# Substitutions in a nanobody designed against dynein light chain

Target, dynein light chain: MSLRKIIIKHLDMSQEMQKDALDIASQALDKFCIEKHIAAYIKKEFDKKYGPFWHCVVGRNFGSCVTHKANHFIYFYLSQIAILLFKAD

Starting nanobody binder, numbered sequentially: QVQLVESGGGLVQAGGSLRLSCAVSGRTSSVYSVGWFRQAPGKEREFVAGIILNTGFTYVADSAKGRFTISRDNAKNSVYLQMDSLKPEDTALYYCAAGLEKYVVDFPRPSAYDYWGQGTQVTVSS

Predicted starting complex, target first:
């Protein structure tokens, strides 16, 4: 499966973290089909690299309203899958 | 305006390697993404690899995965395509292309790119 289109909707995140978000999300989509498992993979990898406690939501159509730590938020699409990744505090 | 100049093409035997360069000039700070495409005679342009310049995120087409690597040198405003384990099927004119739209990248779609180079020929002999 090839991931081809990227749309970053909202961003408050360093360039290094942005790259990791795209890389890790791509890996998750290669490994898993179930949205809950994709989200868990991304959250766990970010916890490992950047420390706990990250939160991740994966789906095709959802609204969200969250409060996040400065420089720790990205909301983006890989193909048709929306990914919300943030750290609250 | 943005200008792109490819270099590094040539004749190589199957199994060999080449490194292509894409030099970006002009309004380089406006370029968000760079893609490499190739076109063999009688075929449509085919996406090979792409990169988001500010993050370094890369995406490689299935036909090139494991053999080709895309990289950047932001200080030199250059993007590179390292091609290893070359096959006769890789023979084509290779183009680089620049996309200006921030935060939206559709790597395989030629219409997503705003500026194109003139290409560098890669010929792989069997």
């Amino acid at each position: 499966m090839s991931l081809r289109k990227i749309i970053i909707k909202h961003l408050d995140m360093s360039q290094e973290m942005q790259k990791d978000a795209l890389d890790i999300a791509s890996q998750a989509l290669d490994k898993f089909c179930i949205e809950k498992h994709i989200a868990a993979y991304i959250k766990k990898e970010f916890d490992k690299k950047y420390g706990p406690f990250w939160h991740c939501v994966v789906g095709r159509n959802f609204g969200s309203c969250v409060t996040h730590k400065a420089n720790h938020f990205i909301y983006f699409y890989l193909s048709q899958i929306a990914i919300l990744l943030f750290k609250a505090d | 305006q943005v200008q792109l100049v490819e270099s590094g093409g040539g004749l190589v035997q199957a199994g060999g390697s080449l490194r292509l360069s894409c030099a970006v000039s002009g309004r380089t700070s406006s370029v968000y993404s760079v893609g490499w495409f190739r076109q063999a005679p009688g075929k449509e342009r085919e996406f090979v690899a792409g990169i988001i310049l500010n993050t370094g995120f890369t995406y490689v087409a299935d036909s090139a995965k494991g053999r080709f690597t895309i990289s950047r040198d932001n200080a030199k405003n250059s993007v590179y395509l390292q091609m290893d384990s070359l096959k006769p099927e890789d023979t084509a004119l290779y183009y680089c292309a620049a996309g200006l739209e921030k935060y939206v990248v559709d790597f395989p779609r030629p219409s997503a790119y705003d500026y194109w180079g003139q290409g560098t020929q890669v010929t792989v002999s069997s």

All structures and binding outcomes here were computed, and none was measured experimentally.

1. With T55I+Y103G+D106E, the binder's predicted affinity held roughly steady. In CDR2, I55 kept threonine's contacts with target Q18 and K19 and also reached Q15. In CDR3, G103 retained a backbone hydrogen bond to target I8 but lost tyrosine's packing against I8 and L11, while E106 lay against target K5 as aspartate had. Gains and losses may have cancelled, and the starting sequence remained the working design.

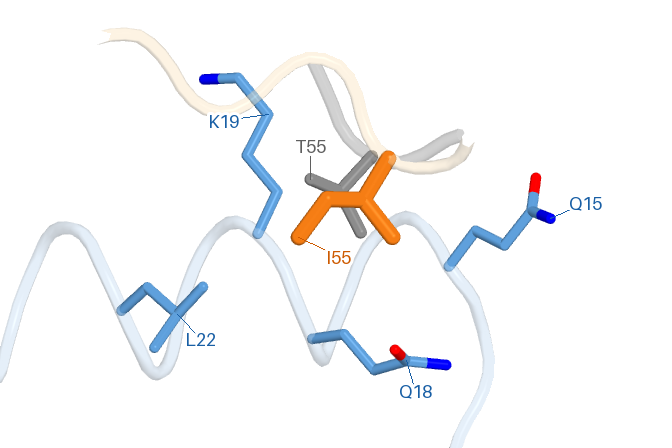
T55I is shown with target Q15, Q18, K19 and L22, with the old side chain gray, the new one orange and target residues blue. These views use one predicted model apiece and draw its polar contacts as dashes; the text counts only contacts that most of the models share.

2. The CDR1 substitution Y32N greatly weakened predicted binding. Y32 had only grazed target I8, yet with asparagine the binder could not be placed reliably on the target. So small a contact did not explain the loss, although the aromatic ring may have supported the binding loops. Y32 was retained.

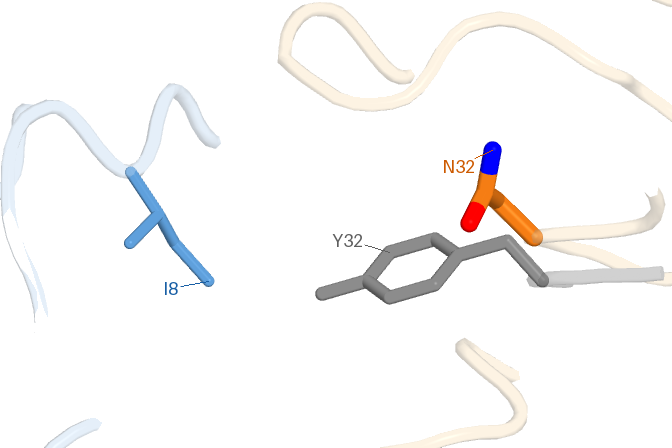
Y32N is shown with target I8.

3. For this binder, F57Y+G99D+P108G helped predicted binding. Y57 kept the ring's packing against target I6, L22 and D23 and added hydrogen bonds to R4 and S26, as a hydroxyl at the polar edge of a hydrophobic patch can. Binder position 99 had no stable target contact before or after. G108 only brushed target L3, and binder F107 now lay against target R4, which P108 had contacted. The hydrogen bonds were a plausible source of the gain, but no substitution was isolated. All three entered the working design.

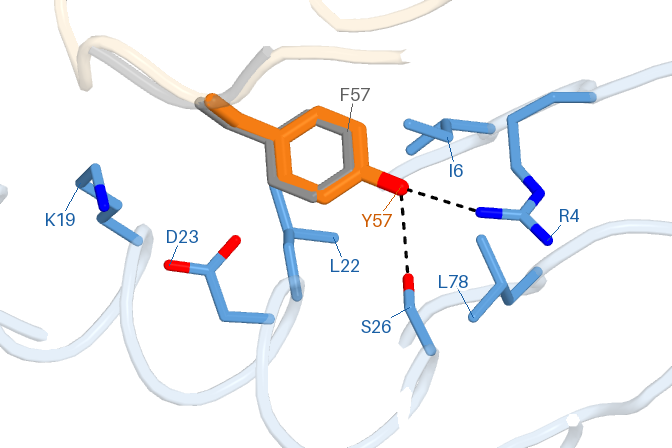
F57Y is shown with target residues including R4, I6, L22, D23 and S26.

4. When the binder carried V105I, its predicted affinity fell. I105 preserved the backbone hydrogen bond to target I6 and added packing against it, but binder Y103 lost contact with target L11. The extra bulk may have shifted CDR3 where it paired with the target strand. V105 was retained.

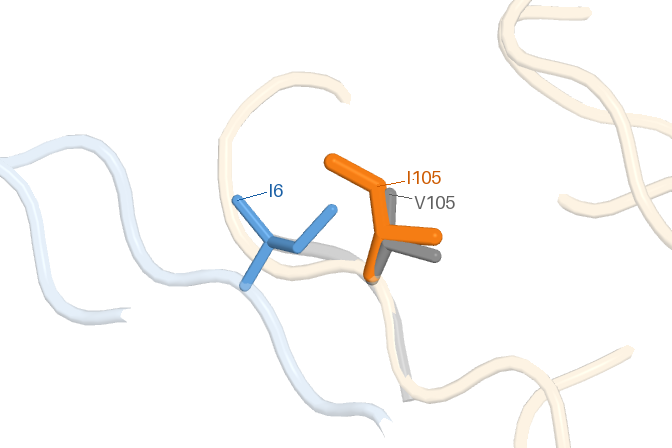
V105I is shown with target I6.

5. The CDR2 substitution T55I, this time alone, strengthened predicted binding. Threonine had contacted Q18 and K19 on the target helix, and isoleucine extended that contact to Q15. These target residues have polar tips but nonpolar stems, which probably suited the larger hydrophobic side chain. T55I joined the working design.

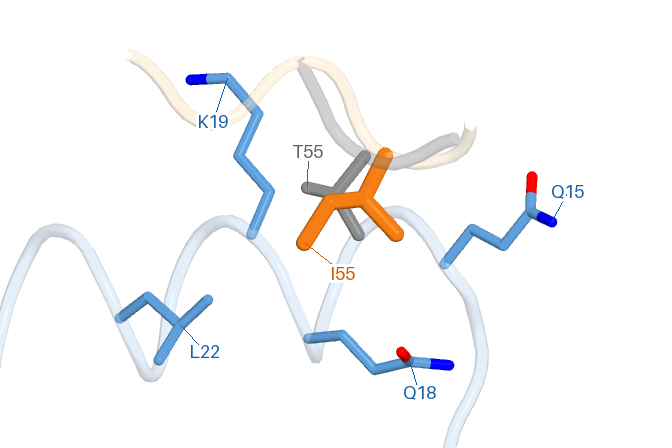
T55I is shown with target Q15, Q18, K19 and L22.

6. For this binder, Y103G was about neutral for predicted binding. Packing against target I8 and L11 disappeared with the ring, while the backbone hydrogen bond to I8 survived. The ring thus appeared dispensable, at least when glycine replaced it. The working design kept Y103.

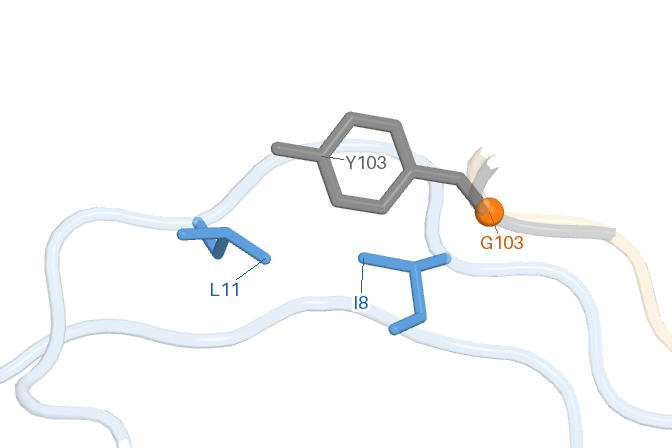
Y103G is shown with target I8 and L11.

7. With G56P+Y59F+V104A, the binder's computed affinity fell. P56 pressed against target K19, which glycine had only grazed. F59 still lay against target L3 and R4 but, lacking a hydroxyl, lost the hydrogen bond to the S2 backbone. A104 exchanged valine's packing against target I7 for faint contact with I6 and I7. Elsewhere, binder I55 shifted from target Q15 to L22, and binder Y57 and Y103 lost target D23 and L11, respectively. These scattered changes suggested a shifted fit that could not be assigned to one substitution, and none was kept.

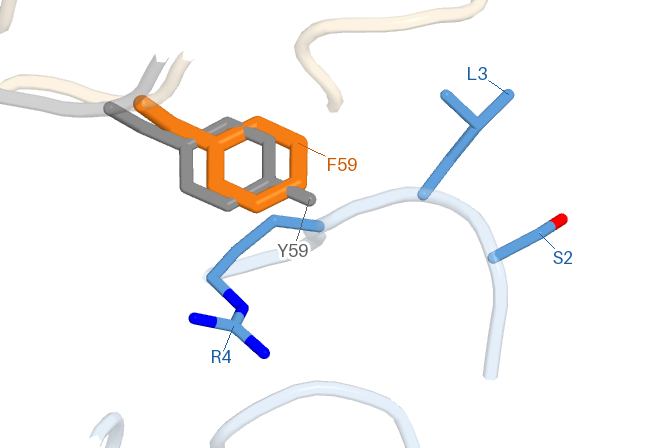
Y59F is shown with target S2, L3 and R4.

8. The CDR3 substitution Y103S weakened predicted binding and was not carried forward. Like glycine, serine kept the backbone hydrogen bond to target I8 and lost the packing against I8 and L11, so the contacts did not explain why it fared worse. Glycine's backbone freedom may have compensated for the missing ring in a way serine could not.

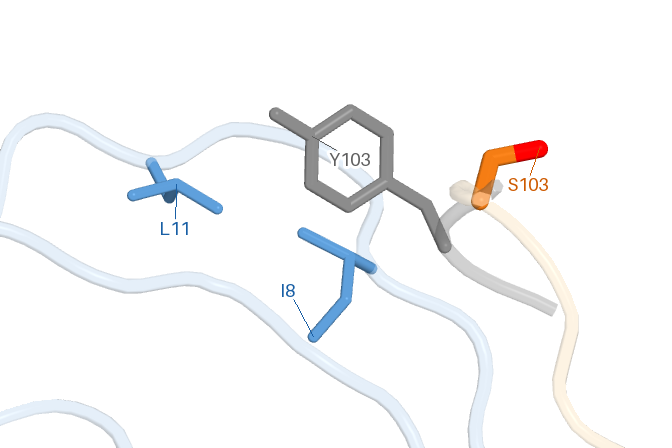
Y103S is shown with target I8 and L11.

9. For this binder, G56S+V105I+D106G severely hindered predicted binding. Previously, G56 had brushed target K19, V105 had paired with the backbone of target I6, and D106 had rested against target K5. The variant gave no reliable binding geometry, so its new contacts were unknown. V105I had been unfavorable alone, and a glycine beside it may have further loosened the strand pairing. The working design was unchanged.

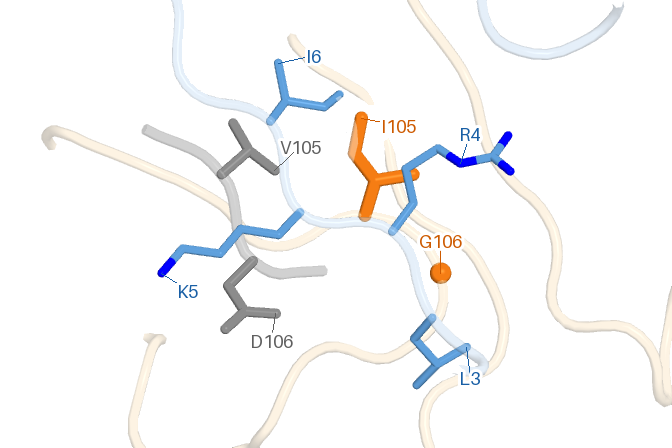
V105I and D106G are shown with target L3, R4, K5 and I6, with the variant laid onto the earlier design's pose.

10. When the binder carried E101R, its predicted affinity rose. Neither side chain made stable contact with the target, but binder F107 gained a backbone hydrogen bond to target L3. The charge reversal probably acted indirectly, perhaps through the conformation of CDR3. E101R joined the working design.

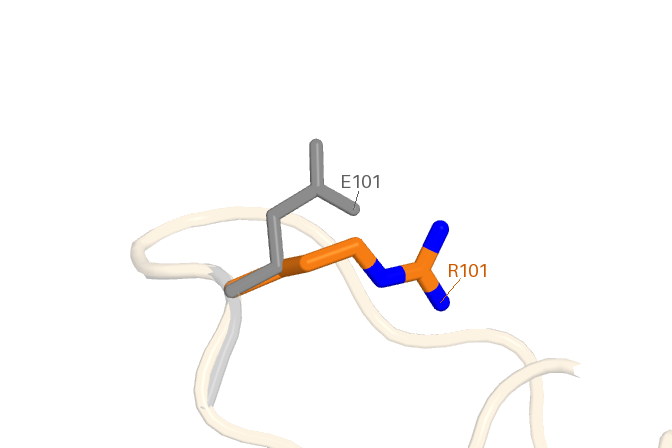
E101R is shown with no target residue close enough to be drawn.

11. The CDR2 substitution Y59S left predicted binding about as it was. Tyrosine had lain against target L3 and R4, whereas serine only grazed L3. Binder Y57 lost its hydrogen bond to target R4, binder F107 lost its backbone bonds to target L3 and R4, and binder V105 gained packing against target I6. The contacts did not explain why these losses cost so little. Y59 was retained.

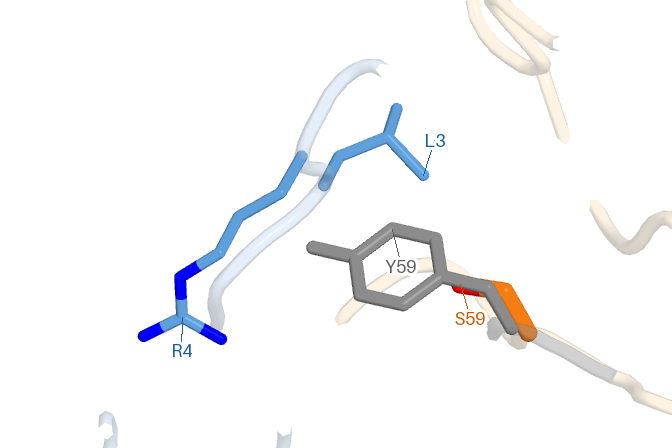
Y59S is shown with target L3 and R4.

12. For this binder, N54D+G56S+V105L greatly hindered predicted binding. Binder positions 54 and 56 kept their marginal contacts with target Q15 and K19. L105 retained the backbone bond to target I6 and added packing there, but hydrogen bonds were lost from binder Y57, D106 and F107 to target R4, S2 and L3, respectively. As with isoleucine, a larger residue at 105 may have displaced its neighbors, although the CDR2 substitutions could also have contributed. None was kept.

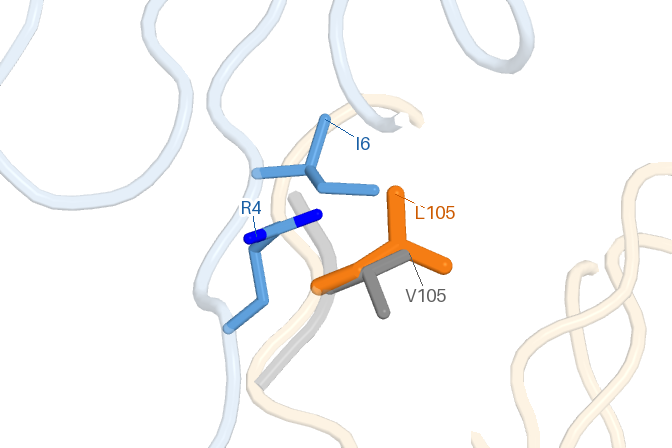
V105L is shown with target R4 and I6.

13. With G56D, the binder's modelled affinity fell. Aspartate made closer contact with target K19 than glycine had, but no salt bridge was seen despite their opposite charges, and binder F107 lost its backbone bond to target L3. The CDR2 loop may have needed a conformation that glycine adopts more easily. G56 was retained.

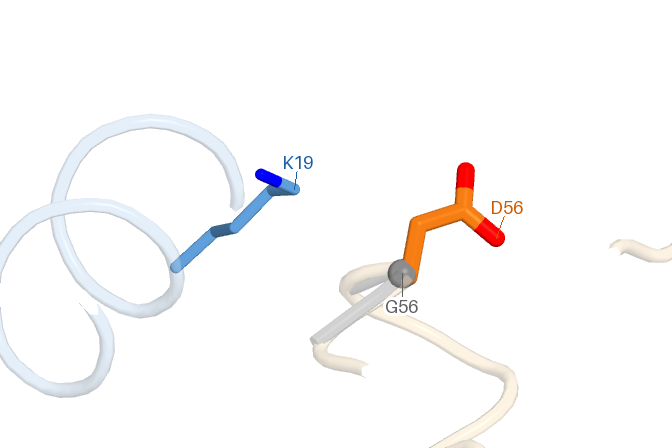
G56D is shown with target K19.

14. The CDR3 substitutions R101E+Y103F+G108P weakened predicted binding. F103 reproduced tyrosine's contacts with target I8 and L11, position 101 still had no stable contact, and P108 lost glycine's light touch on target M1 and L3. Binder F47 lost its packing against target L3, and binder Y57 and F107 lost hydrogen bonds to target R4 and L3, respectively. Binder R109 also came close to target K5, another positive charge. The two reversions seemed likelier causes than Y103F, though they were not separated here. The variant was not adopted.

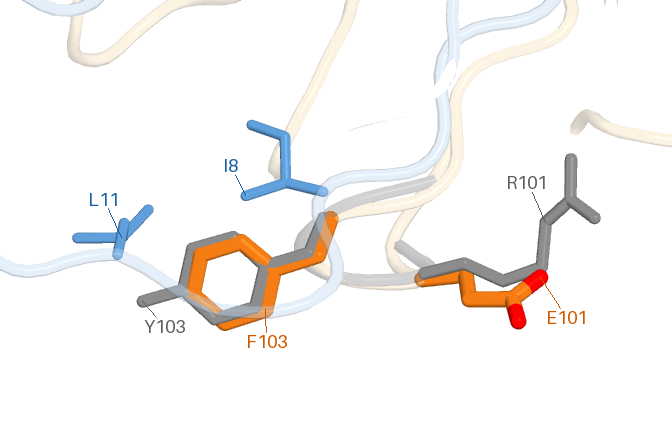
Y103F and R101E are shown with target I8 and L11.

15. For this binder, Y57F+L100V+Y103G hindered predicted binding. F57 still contacted target I6, L22 and D23 but lost the hydrogen bonds to R4 and S26. Position 100 had no stable target contact in either form, G103 kept only its backbone bond to target I8, and binder F107 lost its bond to target L3. Because Y103G had been neutral in an earlier design, the missing hydroxyl at 57 was a likely cause, although an indirect effect of L100V remained possible. None was kept.

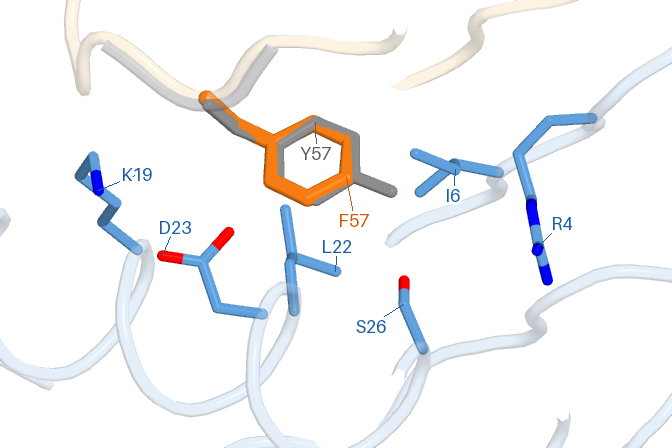
Y57F is shown with target R4, I6, K19, L22, D23 and S26.

16. When the binder carried V104I, its predicted affinity held about steady. Valine had rested against target I7, whereas isoleucine, though larger, only skimmed I6 and I7. The extra carbon apparently found no useful space to fill, and V104 was retained.

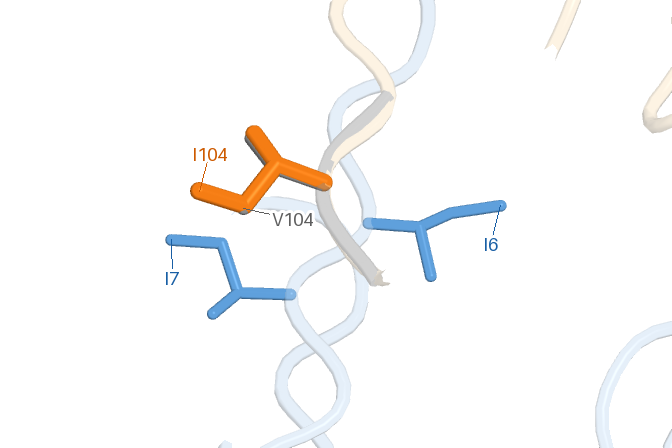
V104I is shown with target I6 and I7.

The best design overall carried T55I+F57Y+G99D+E101R+P108G. Its interface was modelled with confidence, and its predicted binding was far better than that of the starting nanobody.

Final sequence: QVQLVESGGGLVQAGGSLRLSCAVSGRTSSVYSVGWFRQAPGKEREFVAGIILNIGYTYVADSAKGRFTISRDNAKNSVYLQMDSLKPEDTALYYCAADLRKYVVDFGRPSAYDYWGQGTQVTVSS

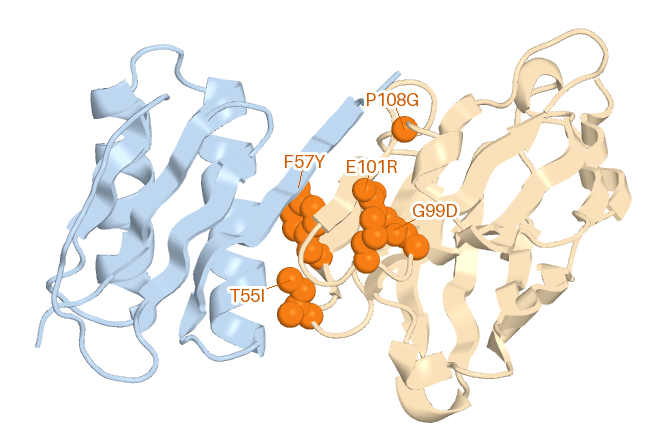
The final complex is shown with the target pale blue, the binder pale orange and the side chains that differ from the start as orange spheres.

Overall, the predictions favored a binder whose CDR3 ran along the target's N-terminal strand, with backbone hydrogen bonds from Y103 to target I8, V105 to target I6, and F107 to target L3 and R4. Valine suited binder position 105, and either valine or isoleucine suited 104. Position 103 accepted tyrosine or glycine but fared worse with serine. Binder D106 hydrogen-bonded to target S2 and lay against K5, while the binder's F47 and Y59 rings covered target L3, although Y59 was replaceable by serine.

Against the target helix, the predictions favored hydrophobic isoleucine at binder position 55 and probably tyrosine at 57, which combined ring packing with hydrogen bonds to target R4 and S26. Arginine was preferred to glutamate at 101 despite making no stable contact, while the individual value of D99 and G108 remained unresolved. The predictions argued against enlarging V105, replacing G56 or exchanging Y32 for asparagine. Every variant with one of these changes was predicted to bind less well, even when the new side chain touched more of the target.